Client: What is the target, and where does the binder sit?

Consultant: The target is RuvC, the nuclease that cuts Holliday junctions. The site is a largely helical surface with a loop beside it, mixing nonpolar and charged side chains. All structures and binding effects here are computed predictions rather than measurements.

Client: Here is the target sequence: MTKILALDIATSTGVCVGKAGDKPLCWSENMGKGEDEKRLAKMLTTTNSLILTHKPDFVAMEAPVGGAKANFLLIGYWQVVRAVVAHHKVPGKTFAISEIRKHFLGKNLTTRDFPTLKHSAAKKAIKEHVVARCQMLKWDVPNDDAADAAALWHLAMSRQSRGYQAAPTGGLF

And here is the starting minibinder, 65 residues long: MDIDELSPEEMVRQAVTYLEELSRRMGQPLPSEEHQRRALRQLADHNEEIFRALLRELQADYDAN

The two are predicted to dock like this:
């Protein structure tokens, strides 16, 4: 069975690993509060350790989204992860958040779907939907970042395994 | 380009070029070139072999577009 490692790349990186049909293991890794250089090196070391430890057949990554806060550090994290994955000769793919949400939630929820909420509250509401879906699937996700990684893992797994049946991508959650 | 023949300084310079193109594609602002070079040089010094893999991935993305 194909083992997939999924990384929701950020300073607090969501991690999800598992084979089709298994309950995935989900947690988060924090890159710390140092200078960009130290946090990038931490991402390199962390990703390297994850690949060596778990020996995945495929690495799924979530791409950083654009905007004023999308910055060198987030782009750098993503490129560091890509480099480590390539170094180990493991196939990998970067998926867009809209694709992940459409698959996992049945709709690409955005802050526009919560027009009466402040931006931060709307983002939290979206994360709550992701956590709720993980709970419905009976997955143990310790935090929002782990849940996002689990959603990514679920999409990537649905694209790899013939016998694995992902949740419907249409309609309500 | 033969990435295996590049010095660390040359690799960092080329990585900045590729990251600026990636920034244009993503619509993302980047920090000053000085900040980029400093951060990428430390990364290259940390693990040169993986940094060469980074540069190969960036080159492949650039060539595909």
């Amino acid at each position: 069975m194909t083992k997939i490692l999924a990384l929701d790349i950020a300073t607090s990186t969501g991690v999800c690993v598992g084979k089709a049909g298994d309950k995935p293991l989900c947690w988060s890794e924090n890159m710390g509060k140092g200078e960009d250089e130290k946090r990038l090196a931490k991402m390199l070391t962390t990703t390297n350790s994850l690949i060596l430890t778990h020996k995945p057949d495929f690495v799924a990554m979530e791409a950083p989204v654009g905007g004023a806060k999308a910055n060198f550090l987030l782009i750098g994290y993503w490129q560091v992860v890509r480099a480590v994955v390539a170094h180990h000769k493991v196939p990998g793919k970067t998926f867009a958040i809209s694709e992940i949400r459409k698959h996992f939630l049945g709709k690409n929820l955005t802050t526009r779907d919560f027009p009466t909420l402040k931006h931060s509250a709307a983002k939290k509401a979206i994360k709550e939907h992701v956590v709720a879906r993980c709970q419905m699937l009976k997955w143990d996700v310790p935090n929002d970042d782990a849940a996002d990684a689990a959603a990514l893992w679920h999409l990537a797994m649905s694209r790899q395994s013939r016998g694995y049946q992902a949740a419907p991508t249409g309609g309500l959650f | 380009m033969d990435i295996d023949e590049l010095s660390p300084e040359e690799m960092v310079r080329q990585a900045v070029t590729y990251l600026e193109e990636l920034s244009r594609r993503m619509g993302q602002p980047l920090p000053s070139e000085e900040h980029q070079r400093r951060a990428l040089r430390q990364l290259a010094d940390h693990n040169e072999e993986i940094f060469r893999a980074l540069l190969r991935e960036l080159q492949a993305d650039y060539d595909a577009n």

What happens on swapping the binder's glutamine 42 to phenylalanine?

Consultant: Gln42, in helix 2, rests against the target's Glu37. This design is predicted to bind much more tightly and becomes the template, the best design so far, on which further swaps are made. Phe42 keeps that contact and adds the target's Lys38 and Ala41, while binder Leu43 also reaches Ala41. The ring probably covers the alanine and the carbon stems of the charged residues better than a polar amide can.

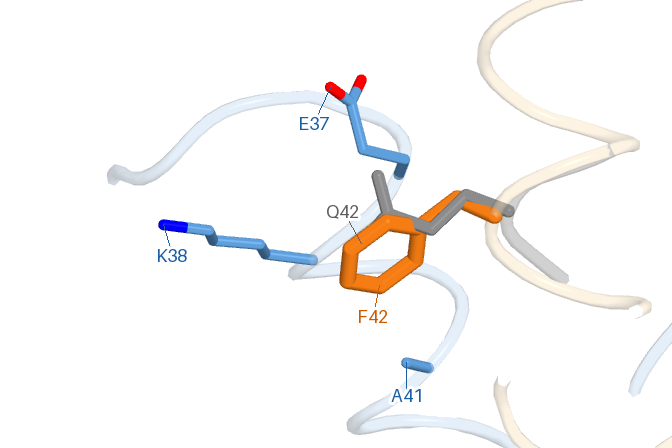
Glutamine 42 to phenylalanine, with the old side chain gray, the new one orange, and target Glu37, Lys38 and Ala41 blue. In every panel, a dashed line is a polar contact in that particular model; the text counts only contacts that most of the models share.

Client: What about alanine 39 to isoleucine with leucine 54 to threonine?

Consultant: Ala39 in helix 2 touches target Glu37 and Phe72, and Leu54 in helix 3 touches target Gln79 and Ala83. The pair makes a much poorer predicted binder, with no reliable bound arrangement. Branched isoleucine may crowd the interface, or threonine may remove useful nonpolar surface; their effects cannot be separated.

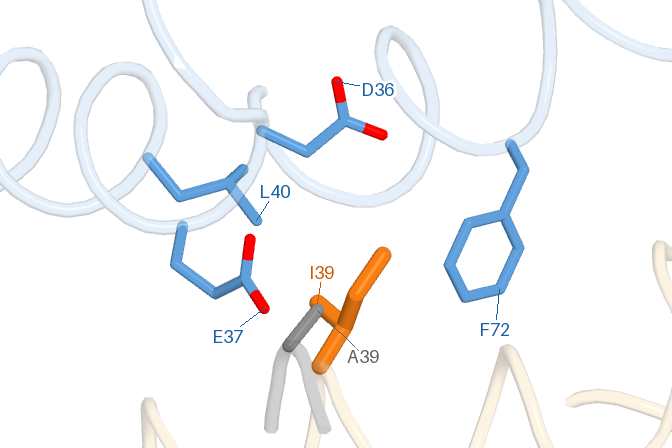
Alanine 39 to isoleucine, with target Asp36, Glu37, Leu40 and Phe72.

Client: And arginine 38 to tyrosine with glutamate 49 to serine?

Consultant: Arg38 in helix 2 forms a salt bridge with target Glu37, while Glu49 in helix 3 lies against target His87. Predicted binding is much weaker, and the binder cannot be placed with confidence. Losing the charge pair is a plausible cause, though the serine may contribute.

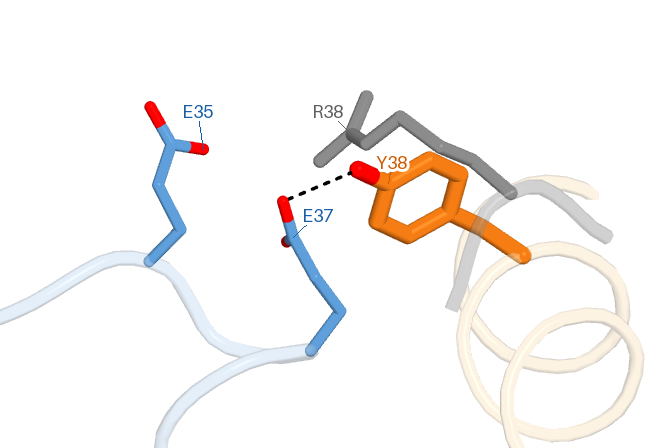
Arginine 38 to tyrosine, with target Glu35 and Glu37.

Client: How does glutamate 57 to asparagine fare?

Consultant: Glu57 in helix 3 makes a salt bridge with target Arg82 and touches target Ala86. The design is a better predicted binder and becomes the template. Asn57 lies against Arg82 and hydrogen-bonds to its backbone. Binder Ala53 and Leu54 gain target Ala83 and Val80 respectively, although binder Leu22, Met26 and Gln28 lose contacts. The shorter side chain may let helix 3 settle closer.

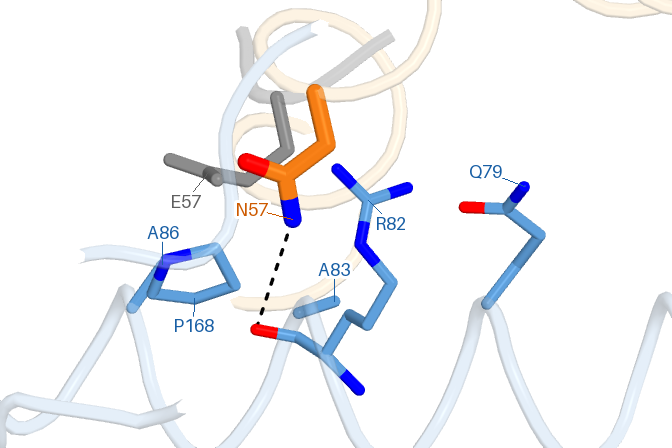
Glutamate 57 to asparagine, with target Gln79, Arg82, Ala83 and Ala86.

Client: What about leucine 22 to phenylalanine with leucine 43 to histidine?

Consultant: Leu22 in helix 1 now has no lasting target contact, whereas Leu43 in helix 2 sits among target Leu40, Ala41 and Val80. This design is predicted to bind much more weakly, and no dependable complex emerges. Burying polar histidine in that greasy patch could be costly, but neither swap is isolated.

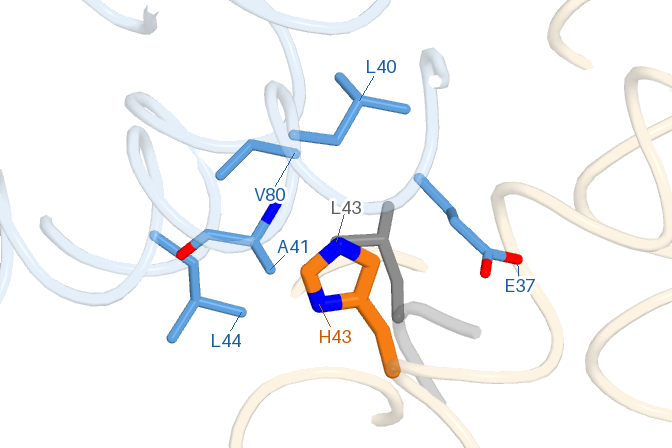
Leucine 43 to histidine, with target Leu40, Ala41, Leu44 and Val80.

Client: And leucine 43 to phenylalanine alone?

Consultant: Leu43 starts from the same contacts with target Leu40, Ala41 and Val80. The result is a much poorer predicted binder. Phe43 keeps Val80 but trades the other two for target Leu44, and the binder's Phe42 and His46 both lose contacts. The ring seems too bulky, disturbing its neighbours despite being hydrophobic.

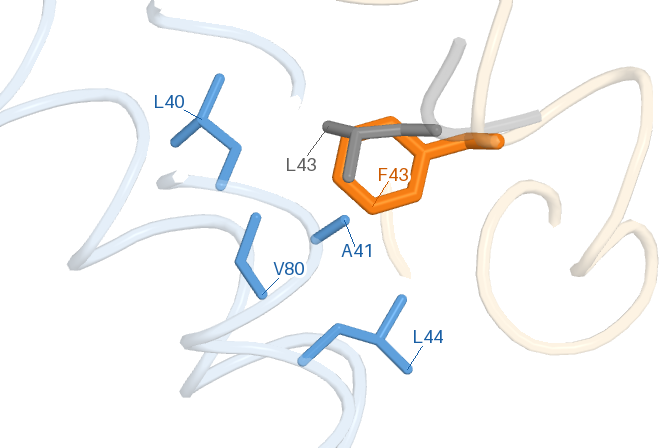
Leucine 43 to phenylalanine, with target Leu40, Ala41, Leu44 and Val80.

Client: What does glutamate 49 to leucine do?

Consultant: Glu49 only grazes target His87 in this template. Predicted binding is about the same, so the template stays. Leu49 makes fuller contact with His87, but that apparently adds little at the edge of the interface.

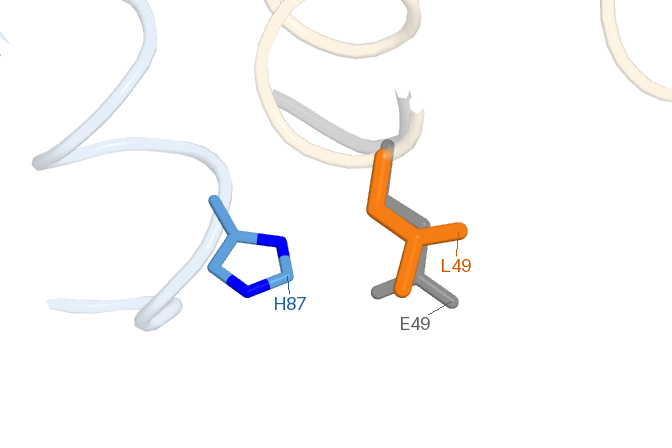
Glutamate 49 to leucine, with target His87.

Client: How about alanine 39 to histidine?

Consultant: Ala39 sets its methyl group against target Glu37 and Phe72. With histidine, the design is predicted to bind much more weakly. His39 keeps both contacts and adds target Asp36 and Leu40, but binder His35 loses its hydrogen bond to Asp36, and binder Leu54 leaves target Val80. A rigid ring may fit awkwardly here, even while touching more residues.

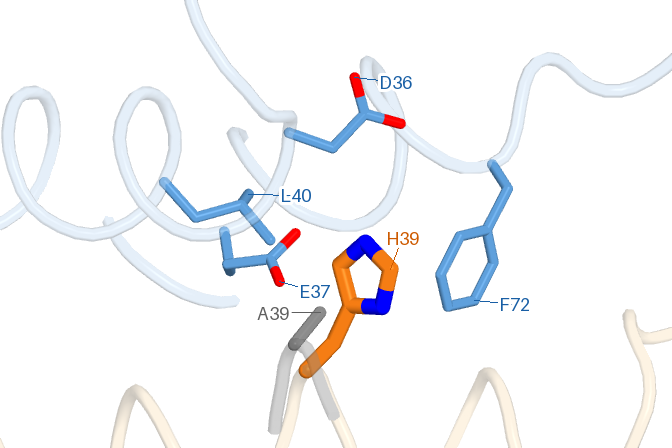
Alanine 39 to histidine, with target Asp36, Glu37, Leu40 and Phe72.

Client: And isoleucine 50 to leucine with alanine 53 to tryptophan?

Consultant: Both sit in helix 3. Ile50 nestles among target Leu44, Ala83, Val84 and His87, and Ala53 shares Ala83 and His87. This is a poorer predicted binder. Leu50 loses Ala83, while Trp53 adds target Ala86 and a hydrogen bond to His87. Binder Phe42, Leu43 and His46 all lose contacts, suggesting that the changes in helix 3 unseat helix 2.

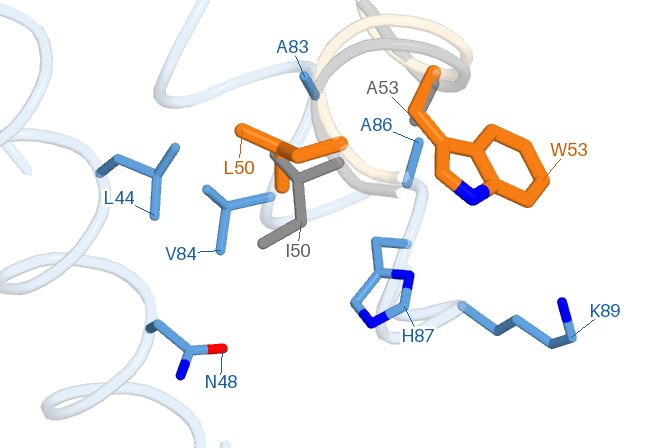
Isoleucine 50 to leucine and alanine 53 to tryptophan, with target Leu44, Ala83, Val84, Ala86 and His87.

Client: What about glutamate 49 to threonine?

Consultant: Glu49 has just its faint contact with target His87. Predicted binding is essentially unchanged, and the swap is not kept. Thr49 also only brushes His87, and binder Gln28 gains a hydrogen bond to the backbone of target Gly67 without evident benefit. Position 49 again appears to contribute little.

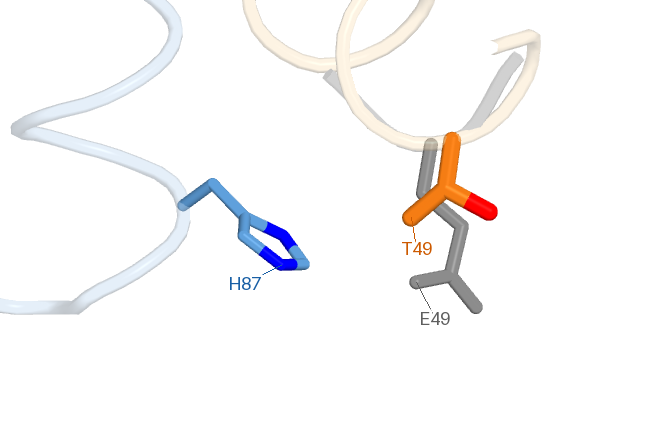
Glutamate 49 to threonine, with target His87.

Client: How does alanine 39 to glutamine compare?

Consultant: Ala39 still touches target Glu37 and Phe72. The design is predicted to bind about as tightly as the template, which stays. Gln39 contacts target Glu37 and Leu40. Binder His35 loses its hydrogen bond and binder Leu54 loses contacts, much as with histidine 39, so those losses alone cannot explain that penalty. Flexible glutamine may adapt where a ring cannot.

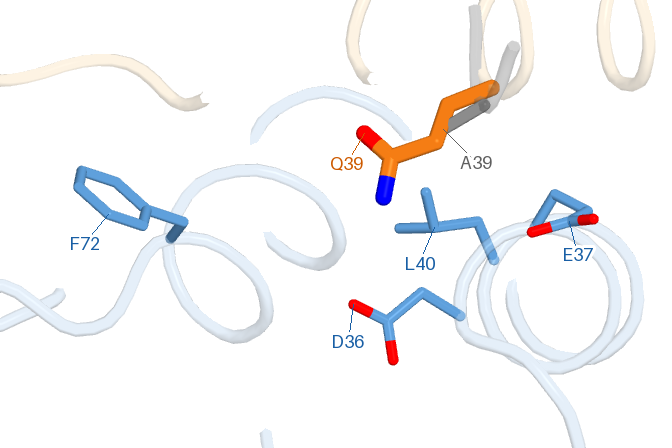
Alanine 39 to glutamine, with target Asp36, Glu37, Leu40 and Phe72.

Client: And isoleucine 50 to leucine by itself?

Consultant: Ile50 meets target Leu44, Ala83, Val84 and His87. This swap gives a much poorer predicted binder. Leu50 again misses Ala83, and binder Leu43, His46 and Asn47 lose interactions with target Val80, Thr45 and Leu44 respectively. The two side chains are isomers, so the position of the branch probably matters. The predicted loss is smaller with Trp53 present, suggesting that tryptophan partly compensates.

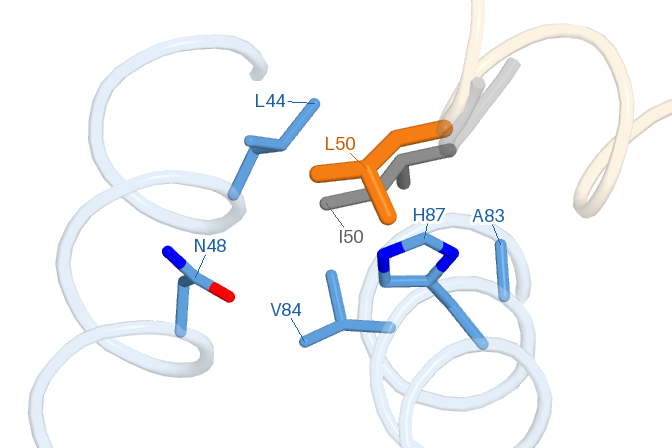
Isoleucine 50 to leucine, with target Leu44, Ala83, Val84 and His87.

Client: What about leucine 43 to valine?

Consultant: Leu43 lies against target Leu40, Ala41 and Val80. Predicted binding holds roughly level, and the template keeps leucine. Val43 retains only Leu40, and binder His46 loses target Leu44. This spot apparently accepts a smaller aliphatic group more readily than a large ring.

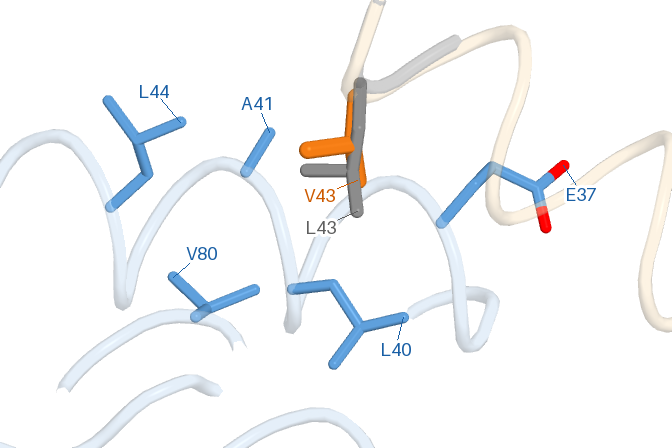
Leucine 43 to valine, with target Leu40, Ala41, Leu44 and Val80.

Client: And methionine 26 to arginine with glutamine 36 to leucine?

Consultant: Met26 in helix 1 now touches target Phe173, and Gln36 in helix 2 skims target Phe72. The design is predicted to bind more tightly, and both swaps enter the template. Arg26 only grazes target Gly67, while Leu36 rests on Phe72. Binder His35 and Ala39 lose that ring, and binder Leu54 loses target Gln79. Leucine against an aromatic ring is a plausible gain, but neither swap can take sole credit.

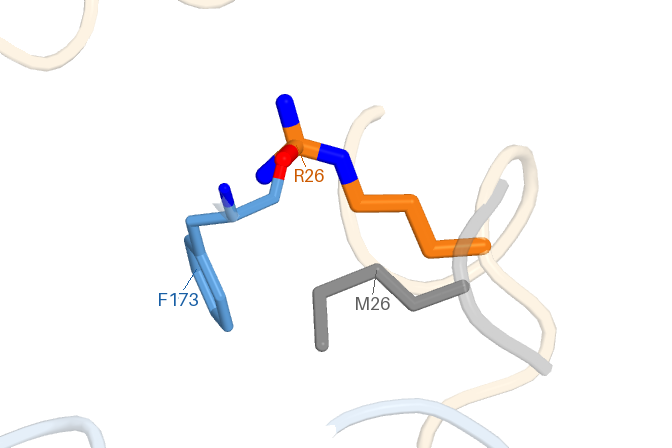
Methionine 26 to arginine, with target Phe173.

Client: How about glutamine 28 to arginine with alanine 39 to histidine?

Consultant: Gln28, in the loop after helix 1, touches target Gly67 and Ala70, and Ala39 now touches only target Glu37. The pair is predicted to bind more weakly. Arg28 hydrogen-bonds to the backbone of target Leu172. His39 adds target Asp36, while binder His35 again loses its hydrogen bond and binder Arg38 loses packing against Glu37. Histidine is the likelier cause, given its effect alone on the earlier template.

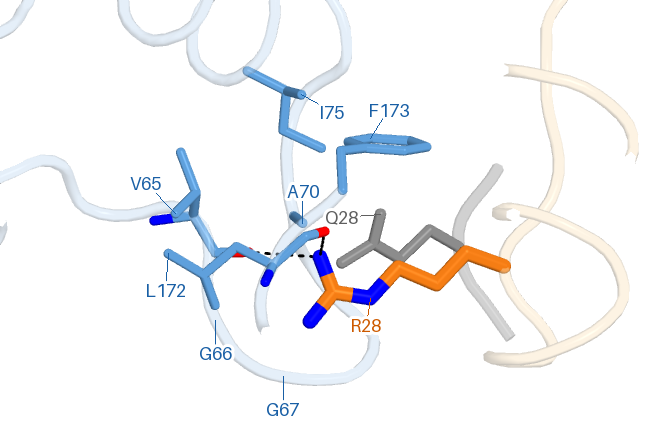
Glutamine 28 to arginine, with target Gly67, Ala70, Ile75 and Leu172.

Client: What about glutamine 28 to phenylalanine with histidine 46 to aspartate?

Consultant: Gln28 meets target Gly67 and Ala70. His46 in helix 2 touches target Ala41 and Leu44 and hydrogen-bonds to target Thr45. This is a comparable predicted binder, so the template stands. Phe28 moves to target Ile75, and Asp46 makes no lasting contact. A gain may offset a loss, or both may matter little; the contacts do not settle it.

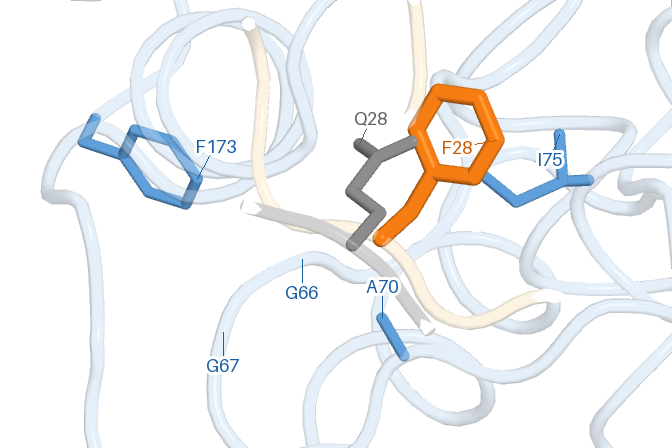
Glutamine 28 to phenylalanine, with target Gly66, Gly67, Ala70 and Ile75.

Client: Which design ranks best overall?

Consultant: The template carrying Arg26, Leu36, Phe42 and Asn57, which is predicted to bind much more tightly than the start and has a confidently modelled interface. Its sequence is: MDIDELSPEEMVRQAVTYLEELSRRRGQPLPSEEHLRRALRFLADHNEEIFRALLRNLQADYDAN

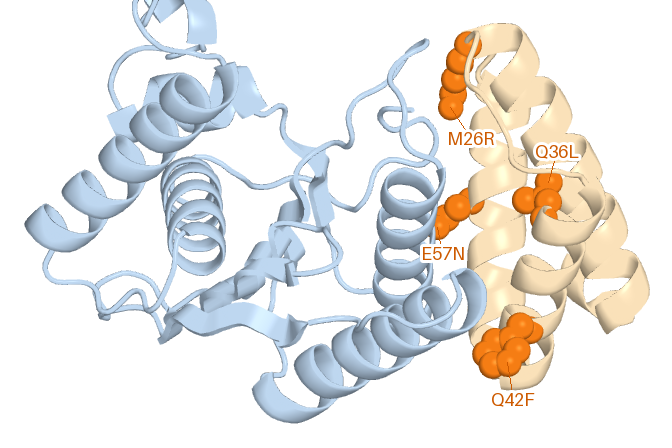
The whole final complex, with the target pale blue, the binder pale orange, and side chains that differ from the start as orange spheres.

Client: So what does this target want from a binder?

Consultant: The predictions favor closely fitted nonpolar side chains on binder helices 2 and 3. The clearest cases are phenylalanine at 42 over target Glu37, Lys38 and Ala41; leucine or valine at 43 against target Leu40; and isoleucine at 50 among target Leu44, Ala83, Val84 and His87. At 57, they favor asparagine bonded to the backbone of target Arg82 over a glutamate salt bridge.

Binder Arg26 and Leu36 are favored as a pair, with the leucine on target Phe72. Keeping binder Arg38 opposite target Glu37, and binder Leu54 against target Ala83, looks prudent, though that evidence comes from paired swaps. Binder position 49 accepts leucine or threonine, and 39 suits small alanine or flexible glutamine. The swaps to avoid are histidine at 39, phenylalanine at 43 and leucine at 50, each predicted to weaken binding greatly on its own.